User: The target is an HTH hxlR-type domain-containing protein from Actinomycetota, possibly just one domain of it, and the binder is a nanobody.

Target: MRSATGDEPSQAILAAIDLLGQRWMLRVIWELEPGPLGFLDIRRRMGNCSSSMLSDRLQQLQSAALIRKNGQRGAYELTTEGALLAESLQPLWDWSENRTSSGDGNGRIPWRPDR

Starting binder: EVQLVESGGGVVQPGGSLRLSCAASGFSVSRRDLYWYRQAAGIERELIASITADGSTNYVDSVKGRFTISRDNSENTMYLQMNSLRAEDTGLYYCARTLAGLSPESLSLDEGFLYWGQGTLVTVSS

This is the structural model for those sequences.
Amino acid sequence: MRSATGDEPSQAILAAIDLLGQRWMLRVIWELEPGPLGFLDIRRRMGNCSSSMLSDRLQQLQSAALIRKNGQRGAYELTTEGALLAESLQPLWDWSENRTSSGDGNGRIPWRPDR
Amino acid sequence: EVQLVESGGGVVQPGGSLRLSCAASGFSVSRRDLYWYRQAAGIERELIASITADGSTNYVDSVKGRFTISRDNSENTMYLQMNSLRAEDTGLYYCARTLAGLSPESLSLDEGFLYWGQGTLVTVSS
């Protein structure tokens, strides 16, 4: 335990971890990278996930000013801040792709323990 | 580390054809709207063609029917096929990408919102 020293993450970092560490949150951001999508389109792209879960994730992203709902047709889209966040995540996706491609196709380490 | 590298420019006669390539790295071309711009000497860059992430295309009137934008996701490359070239098509051709998810109406020609390549020169002369 360390109080207010340089050893702990800032409140901004903790907020990002708390928000983005939630299941499906990064996935919603990823699905919106190509452009605006309506609620049902996002849900379908996410494998017809729970509507209540998706609604909750979208509400949190709106509250964080990372997405907005376009009044036209009700599509969701990234704000400028959401777009900057998505750009900041790109090295993570590159790393993930390179890890599975470079590791060896037959002996790849699975992301999930149960395979 | 977004990079865009244009190639395929050259000297052609009027009525000729060229195919420009825009090789991308640091992102997937299938997941962004992409654009071709051109710039003639002494003139501001002009948008000439676009392709959305879902594959919809749009062209300015001066190139419709002559130019075709496309992309090859396996090569991570966008193309501009230019047919029936005219002298007024002479210029530097740039490919560009916006920030994630921003609509074209939000775009400014301010370079702060677009990633650009270095350009490839197309010269149409007899």
């Amino acid at each position: 335990m360390r109080s207010a020293t340089g050893d702990e993450p800032s409140q901004a970092i903790l907020a990002a971890i708390d928000l983005l560490g939630q299941r499906w949150m990064l996935r919603v951001i990823w699905e919106l990278e190509p452009g605006p999508l309506g609620f049902l389109d996002i849900r379908r792209r996410m494998g017809n996930c729970s509507s209540s879960m998706l609604s909750d994730r979208l509400q949190q992203l709106q509250s964080a000013a990372l997405i907005r709902k376009n009044g036209q047709r009700g599509a969701y889209e990234l704000t400028t801040e959401g777009a900057l966040l998505a750009e900041s995540l790109q090295p993570l996706w590159d790393w993930s792709e390179n890890r599975t491609s470079s590791g060896d196709g037959n002996g790849r380490i699975p992301w999930r323990p149960d395979r | 580390e977004v990079q865009l590298v244009e190639s395929g420019g050259g000297v052609v006669q009027p009525g000729g054809s060229l195919r420009l390539s825009c090789a991308a790295s640091g992102f997937s071309v299938s997941r962004r709207d992409l654009y071709w711009y051109r710039q003639a000497a002494g003139i501001e860059r002009e948008l000439i063609a676009s392709i959305t992430a879902d594959g919809s295309t749009n062209y300015v009137d001066s190139v419709k029917g002559r130019f075709t934008i496309s992309r090859d996701n396996s090569e991570n490359t966008m193309y501009l096929q230019m047919n029936s070239l005219r002298a007024e098509d002479t210029g530097l051709y740039y490919c560009a990408r916006t920030l994630a998810g921003l609509s074209p109406e939000s775009l400014s020609l301010d370079e702060g919102f677009l990633y650009w390549g270095q350009g490839t020169l197309v010269t149409v002369s007899s």

Where is the binding site?

Model: It covers target helix residues W30, L32, E33, T80, A83, L84, A86, E87, Q90 and D94, strand residue L78, and loop residues P34, G35 and T79. Numbering is sequential along each chain and follows no antibody scheme. Every structure and binding outcome here comes from computation rather than experiment.

User: Binder R31 forms a salt bridge with target E33, hydrogen-bonds to the W30 backbone and rests against W30 and P34. Binder D33 and Y115 graze target P34 and E87, respectively. How does R31Y+D33Y+Y115K alter recognition?

Model: Predicted recognition worsens sharply, and no reliable pose emerges. Losing the arginine's salt bridge is a plausible cause, though the three mutations cannot be separated.

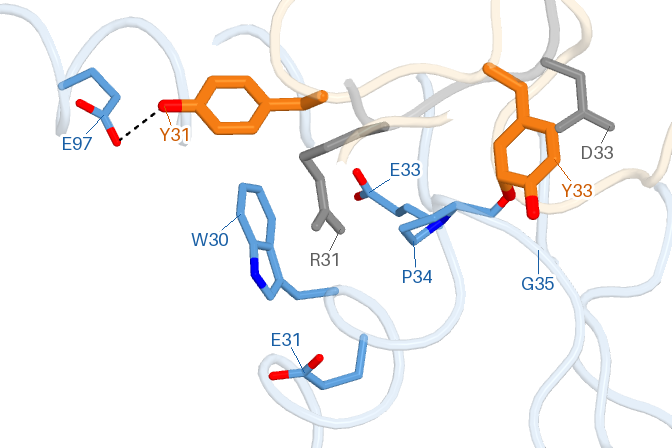
R31Y+D33Y near target W30, E33 and P34, with old side chains gray, new ones orange and target residues blue. Each close-up shows one of several predicted models, with close polar atoms joined by dashes; the text counts only contacts that most of the models share.

User: Binder R32 pairs with target E33 and E87, while binder G101 shares a backbone-to-backbone hydrogen bond with E33. Is R32T+G101N a gain, loss or wash?

Model: A large predicted loss, with no dependable placement. Threonine lacks arginine's charge and reach, and asparagine may crowd the backbone contact.

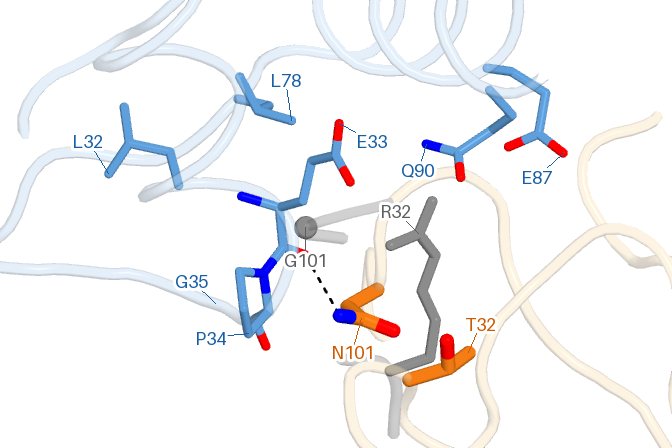
R32T+G101N near target E33, P34 and E87.

User: Binder G26 brushes target Q90 and D94, while binder R31 and R97 pair with target E33 and E87, respectively. Does G26Y+R31E+R97H bind better?

Model: No, it is predicted to bind far worse, and its pose is uncertain. Glutamate probably repels target E33, while mostly neutral histidine is a poor partner for E87.

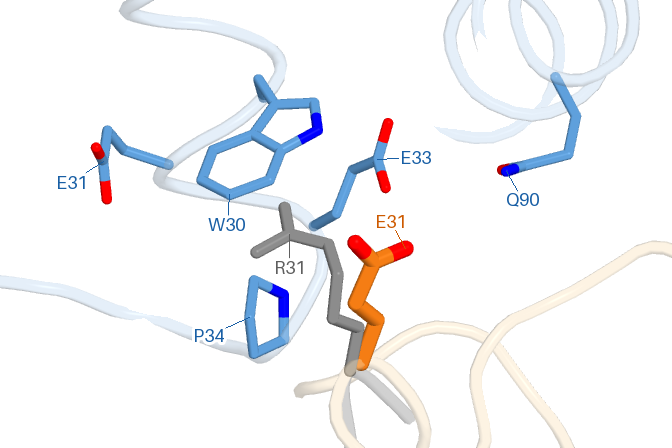
R31E laid onto the baseline pose, near target W30, E33 and P34.

User: In the binder's CDR3, S103, G112 and L114 make no lasting target contact. How does S103G+G112A+L114F affect the bound state?

Model: Its computed stability is about the same, so the starting design remains the baseline. The replacements make no lasting contact either, which may explain the tolerance.

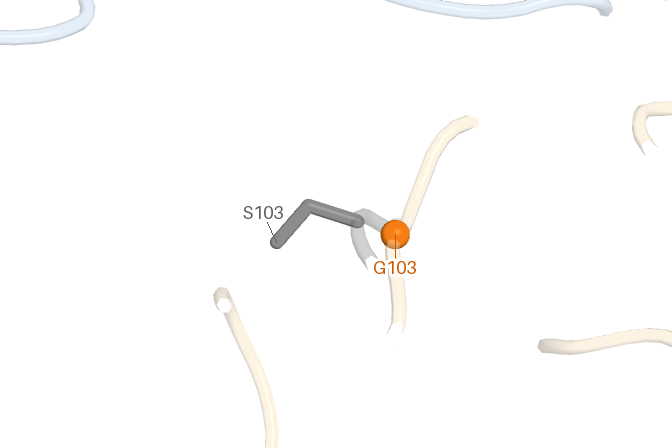
S103G, with no target residue close enough to draw.

User: Binder R31, R32 and G101 all engage target E33. How does R31F+R32H+G101W compare with the baseline?

Model: It is expected to underperform badly, and no convincing complex forms. Removing both CDR1 arginines likely leaves E33 without a charged partner, and tryptophan may not fit where glycine sits.

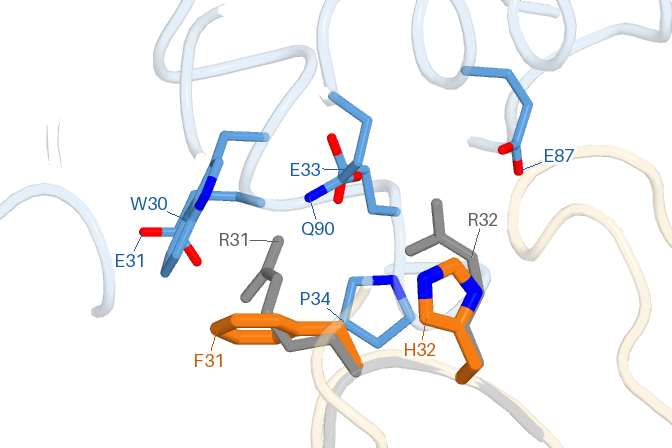
R31F+R32H laid onto the baseline pose, near target W30, E33 and E87.

User: Binder A53, in CDR2, rests on target P34. In CDR3, T98 skims target E87 and L102 leans on target A83. What does A53G+T98Q+L102V do to recognition?

Model: Modelled recognition becomes much poorer, with no settled pose. Shortening binder residues 53 and 102 may remove useful nonpolar packing, although T98Q could also contribute.

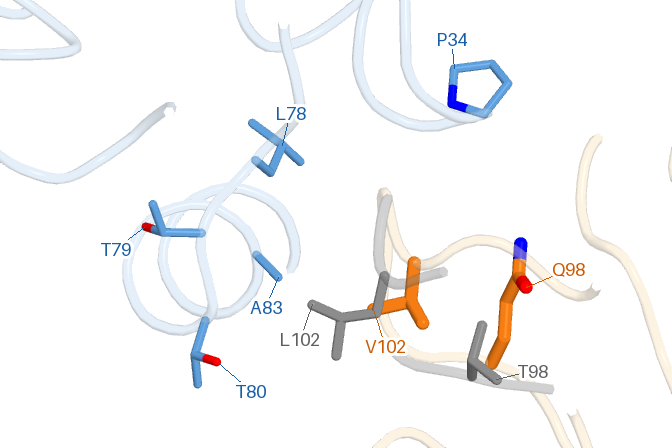
T98Q+L102V near target L78, T80 and A83.

User: Binder A53 meets target P34, and binder A100 lies against target E33 while its backbone hydrogen-bonds to E87. Quick check on A53I+A100F: gain, loss or wash?

Model: A heavy computed loss, leaving the placement unclear. One or both alanines probably occupy spaces too tight for bulky replacements.

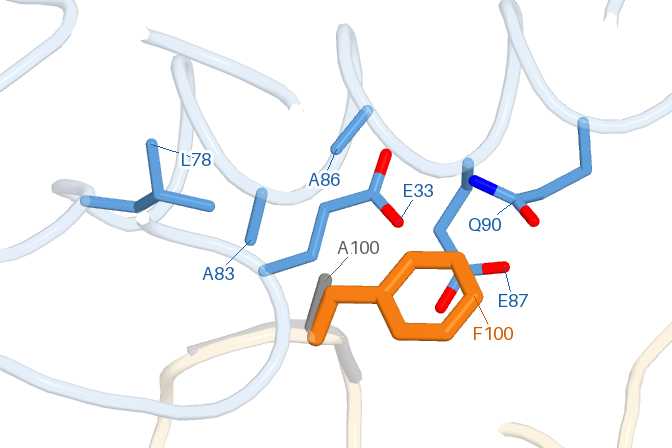
A100F near target E33, A83 and E87.

User: Binder R32 and R97 both form salt bridges with target E87, and R32 also reaches E33. Is binding better with R32D+R97N?

Model: No, predicted binding is far worse, without a trustworthy pose. Trading two positive charges for a negative and a neutral group likely turns attraction into repulsion.

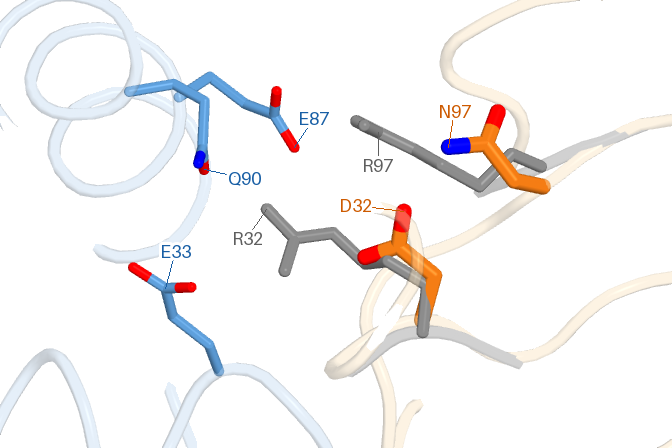
R32D+R97N laid onto the baseline pose, near target E33, E87 and Q90.

User: Binder R31, R32 and R97 supply the salt bridges to target E33 and E87. What is the impact of R31Q+R32G+R97K on the bound state?

Model: It is strongly destabilised in the prediction, and the contacts are unresolved. Lysine keeps one positive charge, but that apparently cannot stand in for three arginines.

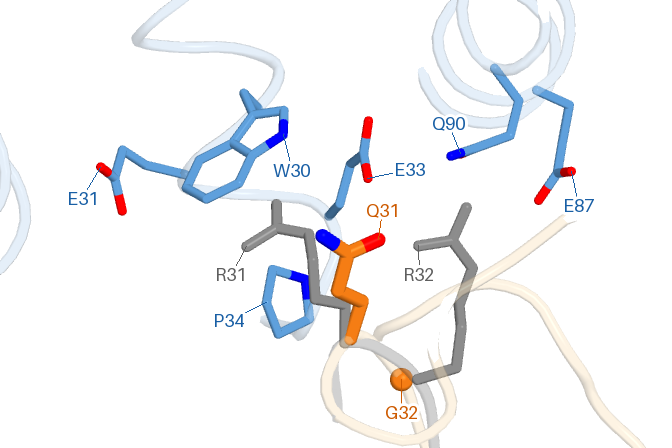
R31Q+R32G laid onto the baseline pose, near target W30, E33 and E87.

User: Binder G26 grazes target Q90 and D94, binder R31 holds target W30, E33 and P34, and binder L102 meets target A83. Evaluate G26N+R31Y+L102G against the baseline.

Model: It is predicted to fall far short, with no clear pose. R31Y again appears in a poor design, but stripping away the leucine side chain could matter too.

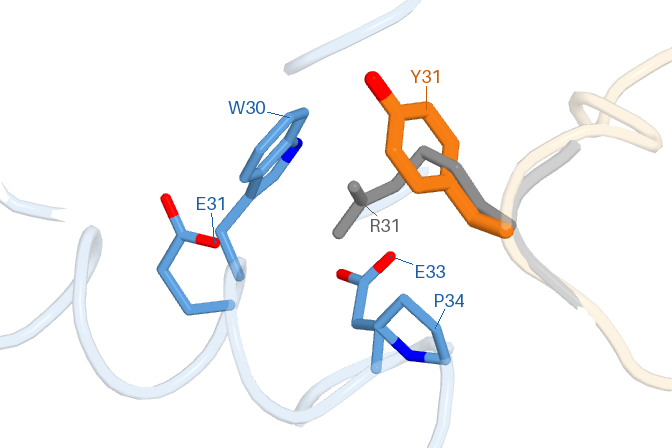
R31Y laid onto the baseline pose, near target W30, E33 and P34.

User: Binder L99, in CDR3, nestles against target A83, L84 and E87. How does L99H alter recognition?

Model: Predicted recognition worsens greatly, and this mutation alone leaves the binder without a reliable pose. Polar histidine probably suits the greasy A83 and L84 surface poorly.

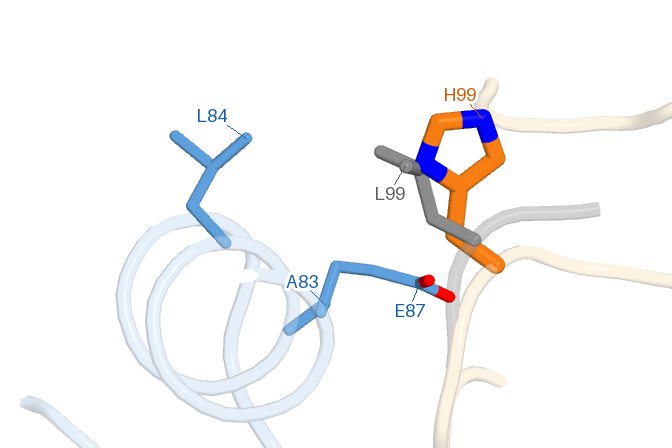
L99H near target A83, L84 and E87.

User: Binder D33, in CDR1, only brushes target P34. Is D33N a gain, loss or wash?

Model: A predicted gain, and it becomes the baseline. Binder N33 still only brushes P34, so the contacts do not explain it. Removing a negative charge may ease repulsion from this acidic site.

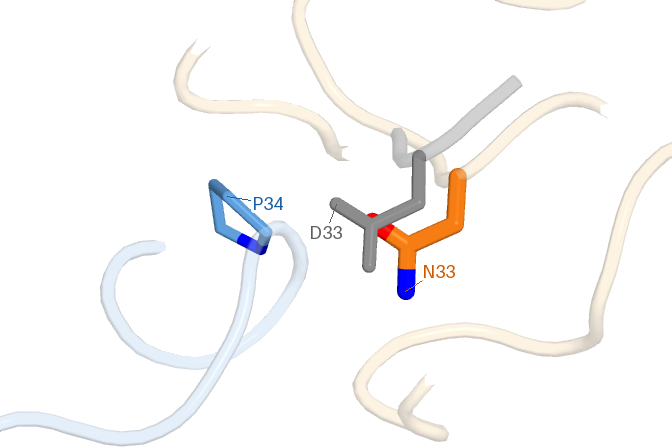
D33N near target P34.

User: Binder L99 sits against target A83, L84 and E87, while binder P104 has no persistent contact. Does adding L99F+P104V improve binding?

Model: Yes, predicted binding is better, and both join D33N in the baseline. Binder F99 lies against target L84 and E87, while V104 finds no steady partner. The nonpolar ring may cover this helix better, but replacing proline could also help by changing the loop's shape.

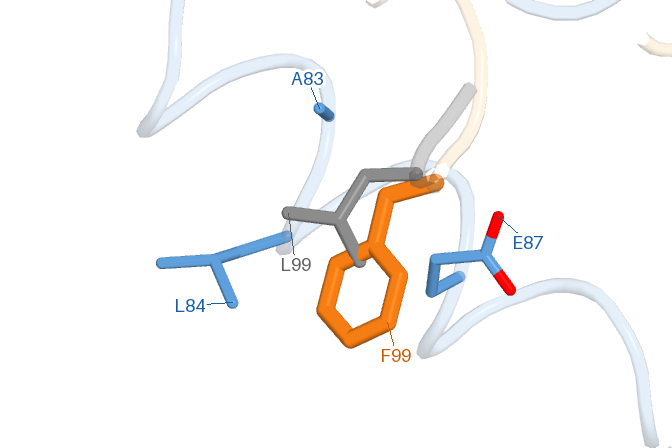
L99F near target A83, L84 and E87.

User: Binder F113 presses on target T80 and L84, whereas binder T57 and S103 lack steady contacts. How would you characterise the bound state with T57I+S103T+F113L?

Model: It is predicted to be stabilised, so all three enter the baseline. Binder L113 only grazes T80 and L84, I57 and T103 gain no steady contact, and binder Y115 loses a hydrogen bond to target E87. These contacts do not account for the improvement.

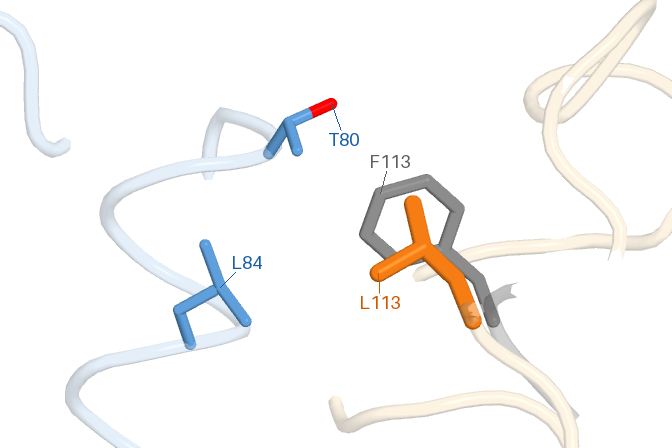
F113L near target T80 and L84.

User: Binder N33 and T98 lightly touch target P34 and E87, respectively, and binder F99 covers target L84 and E87. How does N33D+T98D+F99L compare with the baseline?

Model: It is expected to do far worse, with no credible placement. It undoes two earlier mutations and adds two negative charges, which the target's glutamates probably repel.

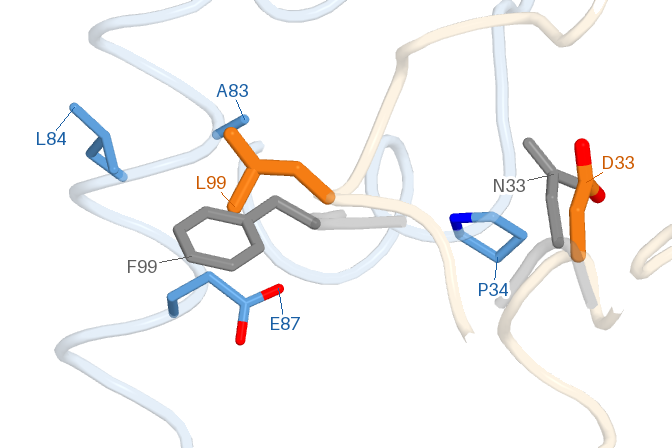
N33D+F99L near target P34, A83, L84 and E87.

User: Binder G26 skims target Q90 and D94, and binder Y115 skims target E87. How does G26V+Y115P change recognition?

Model: Modelled recognition worsens. Binder V26 makes a backbone hydrogen bond to target Q90, but P115 has no lasting contact. Proline may distort the base of CDR3, or valine may strain a turn suited to glycine.

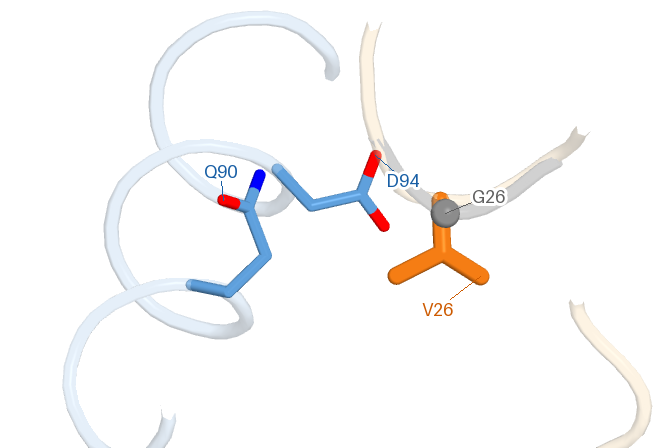
G26V near target Q90 and D94.

User: Binder F27 just reaches target Q90, while binder R31 engages target W30, E33 and P34. Gain, loss or wash for F27Y+R31G?

Model: A large predicted loss, with the pose undetermined. Glycine offers neither arginine's charge nor its packing surface, which seems likelier to matter than the hydroxyl added at binder position 27.

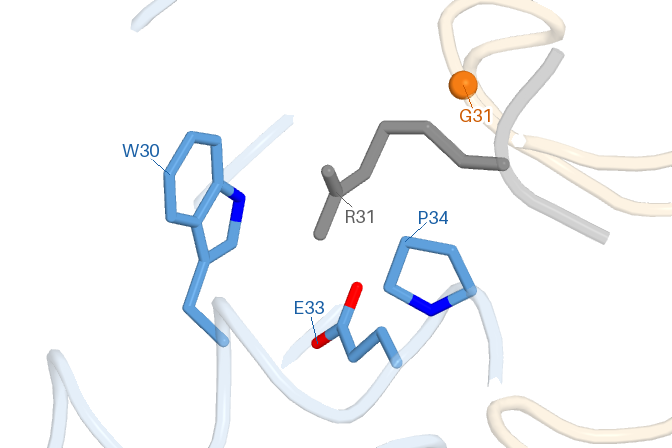
R31G near target W30, E33 and P34.

User: Binder R32 bridges target E33 and E87 and now hydrogen-bonds to Q90. Binder F99 rests on target L84 and E87, and binder L113 brushes target T80 and L84. Does R32Y+F99H+L113I bind better?

Model: No, computed binding is far worse. Binder Y32 keeps the Q90 bond without the salt bridges, H99 merely grazes E87, and I113 has no steady contact. Binder L114 settles against target E87, but binder A100 and L102 lose their packing against target E33 and A83. The lost charge and nonpolar contact probably both hurt, consistent with L99H earlier.

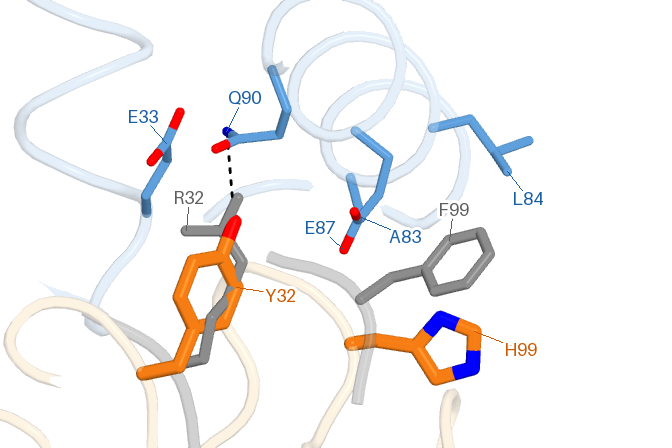
R32Y+F99H near target E33, L84, E87 and Q90.

User: Which design is best overall?

Model: The one carrying D33N+T57I+L99F+S103T+P104V+F113L. It is predicted to bind far better than the starting nanobody, with a confidently modelled interface.

Its sequence: EVQLVESGGGVVQPGGSLRLSCAASGFSVSRRNLYWYRQAAGIERELIASITADGSINYVDSVKGRFTISRDNSENTMYLQMNSLRAEDTGLYYCARTFAGLTVESLSLDEGLLYWGQGTLVTVSS

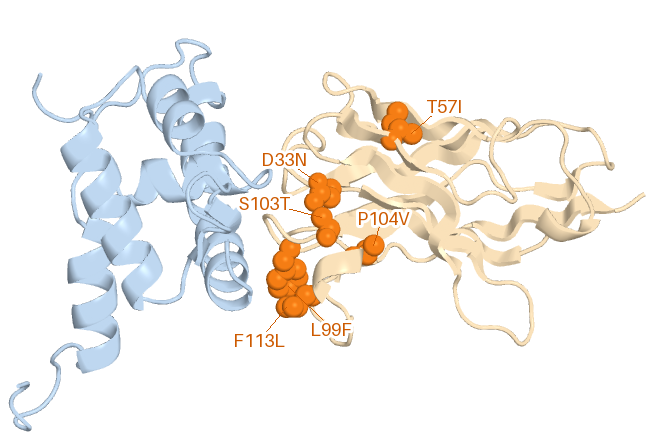
The whole final complex, with the target pale blue, the binder pale orange and side chains that differ from the start as orange spheres.

User: What does this target want from a binder?

Model: The predictions favor positive charge facing target E33 and E87, supplied by binder R31, R32 and R97, with R31 also lying against target W30 and P34. Every design that replaces any of these arginines fares far worse, although none changes one alone.

They also favor a hydrophobic side chain at binder position 99 against target L84, with phenylalanine in the best design. Around it, they support keeping binder A53, A100 and G101 small and retaining L102 against target A83, though that evidence comes from combined mutations. Binder positions 57, 103, 104 and 112 to 114 appear more tolerant.

At binder position 33, neutral asparagine is preferred to aspartate. The changes to avoid are histidine at 99 and, less certainly, added acidic residues near the target's glutamates, bulk at 100 or 101, and the G26V+Y115P pair.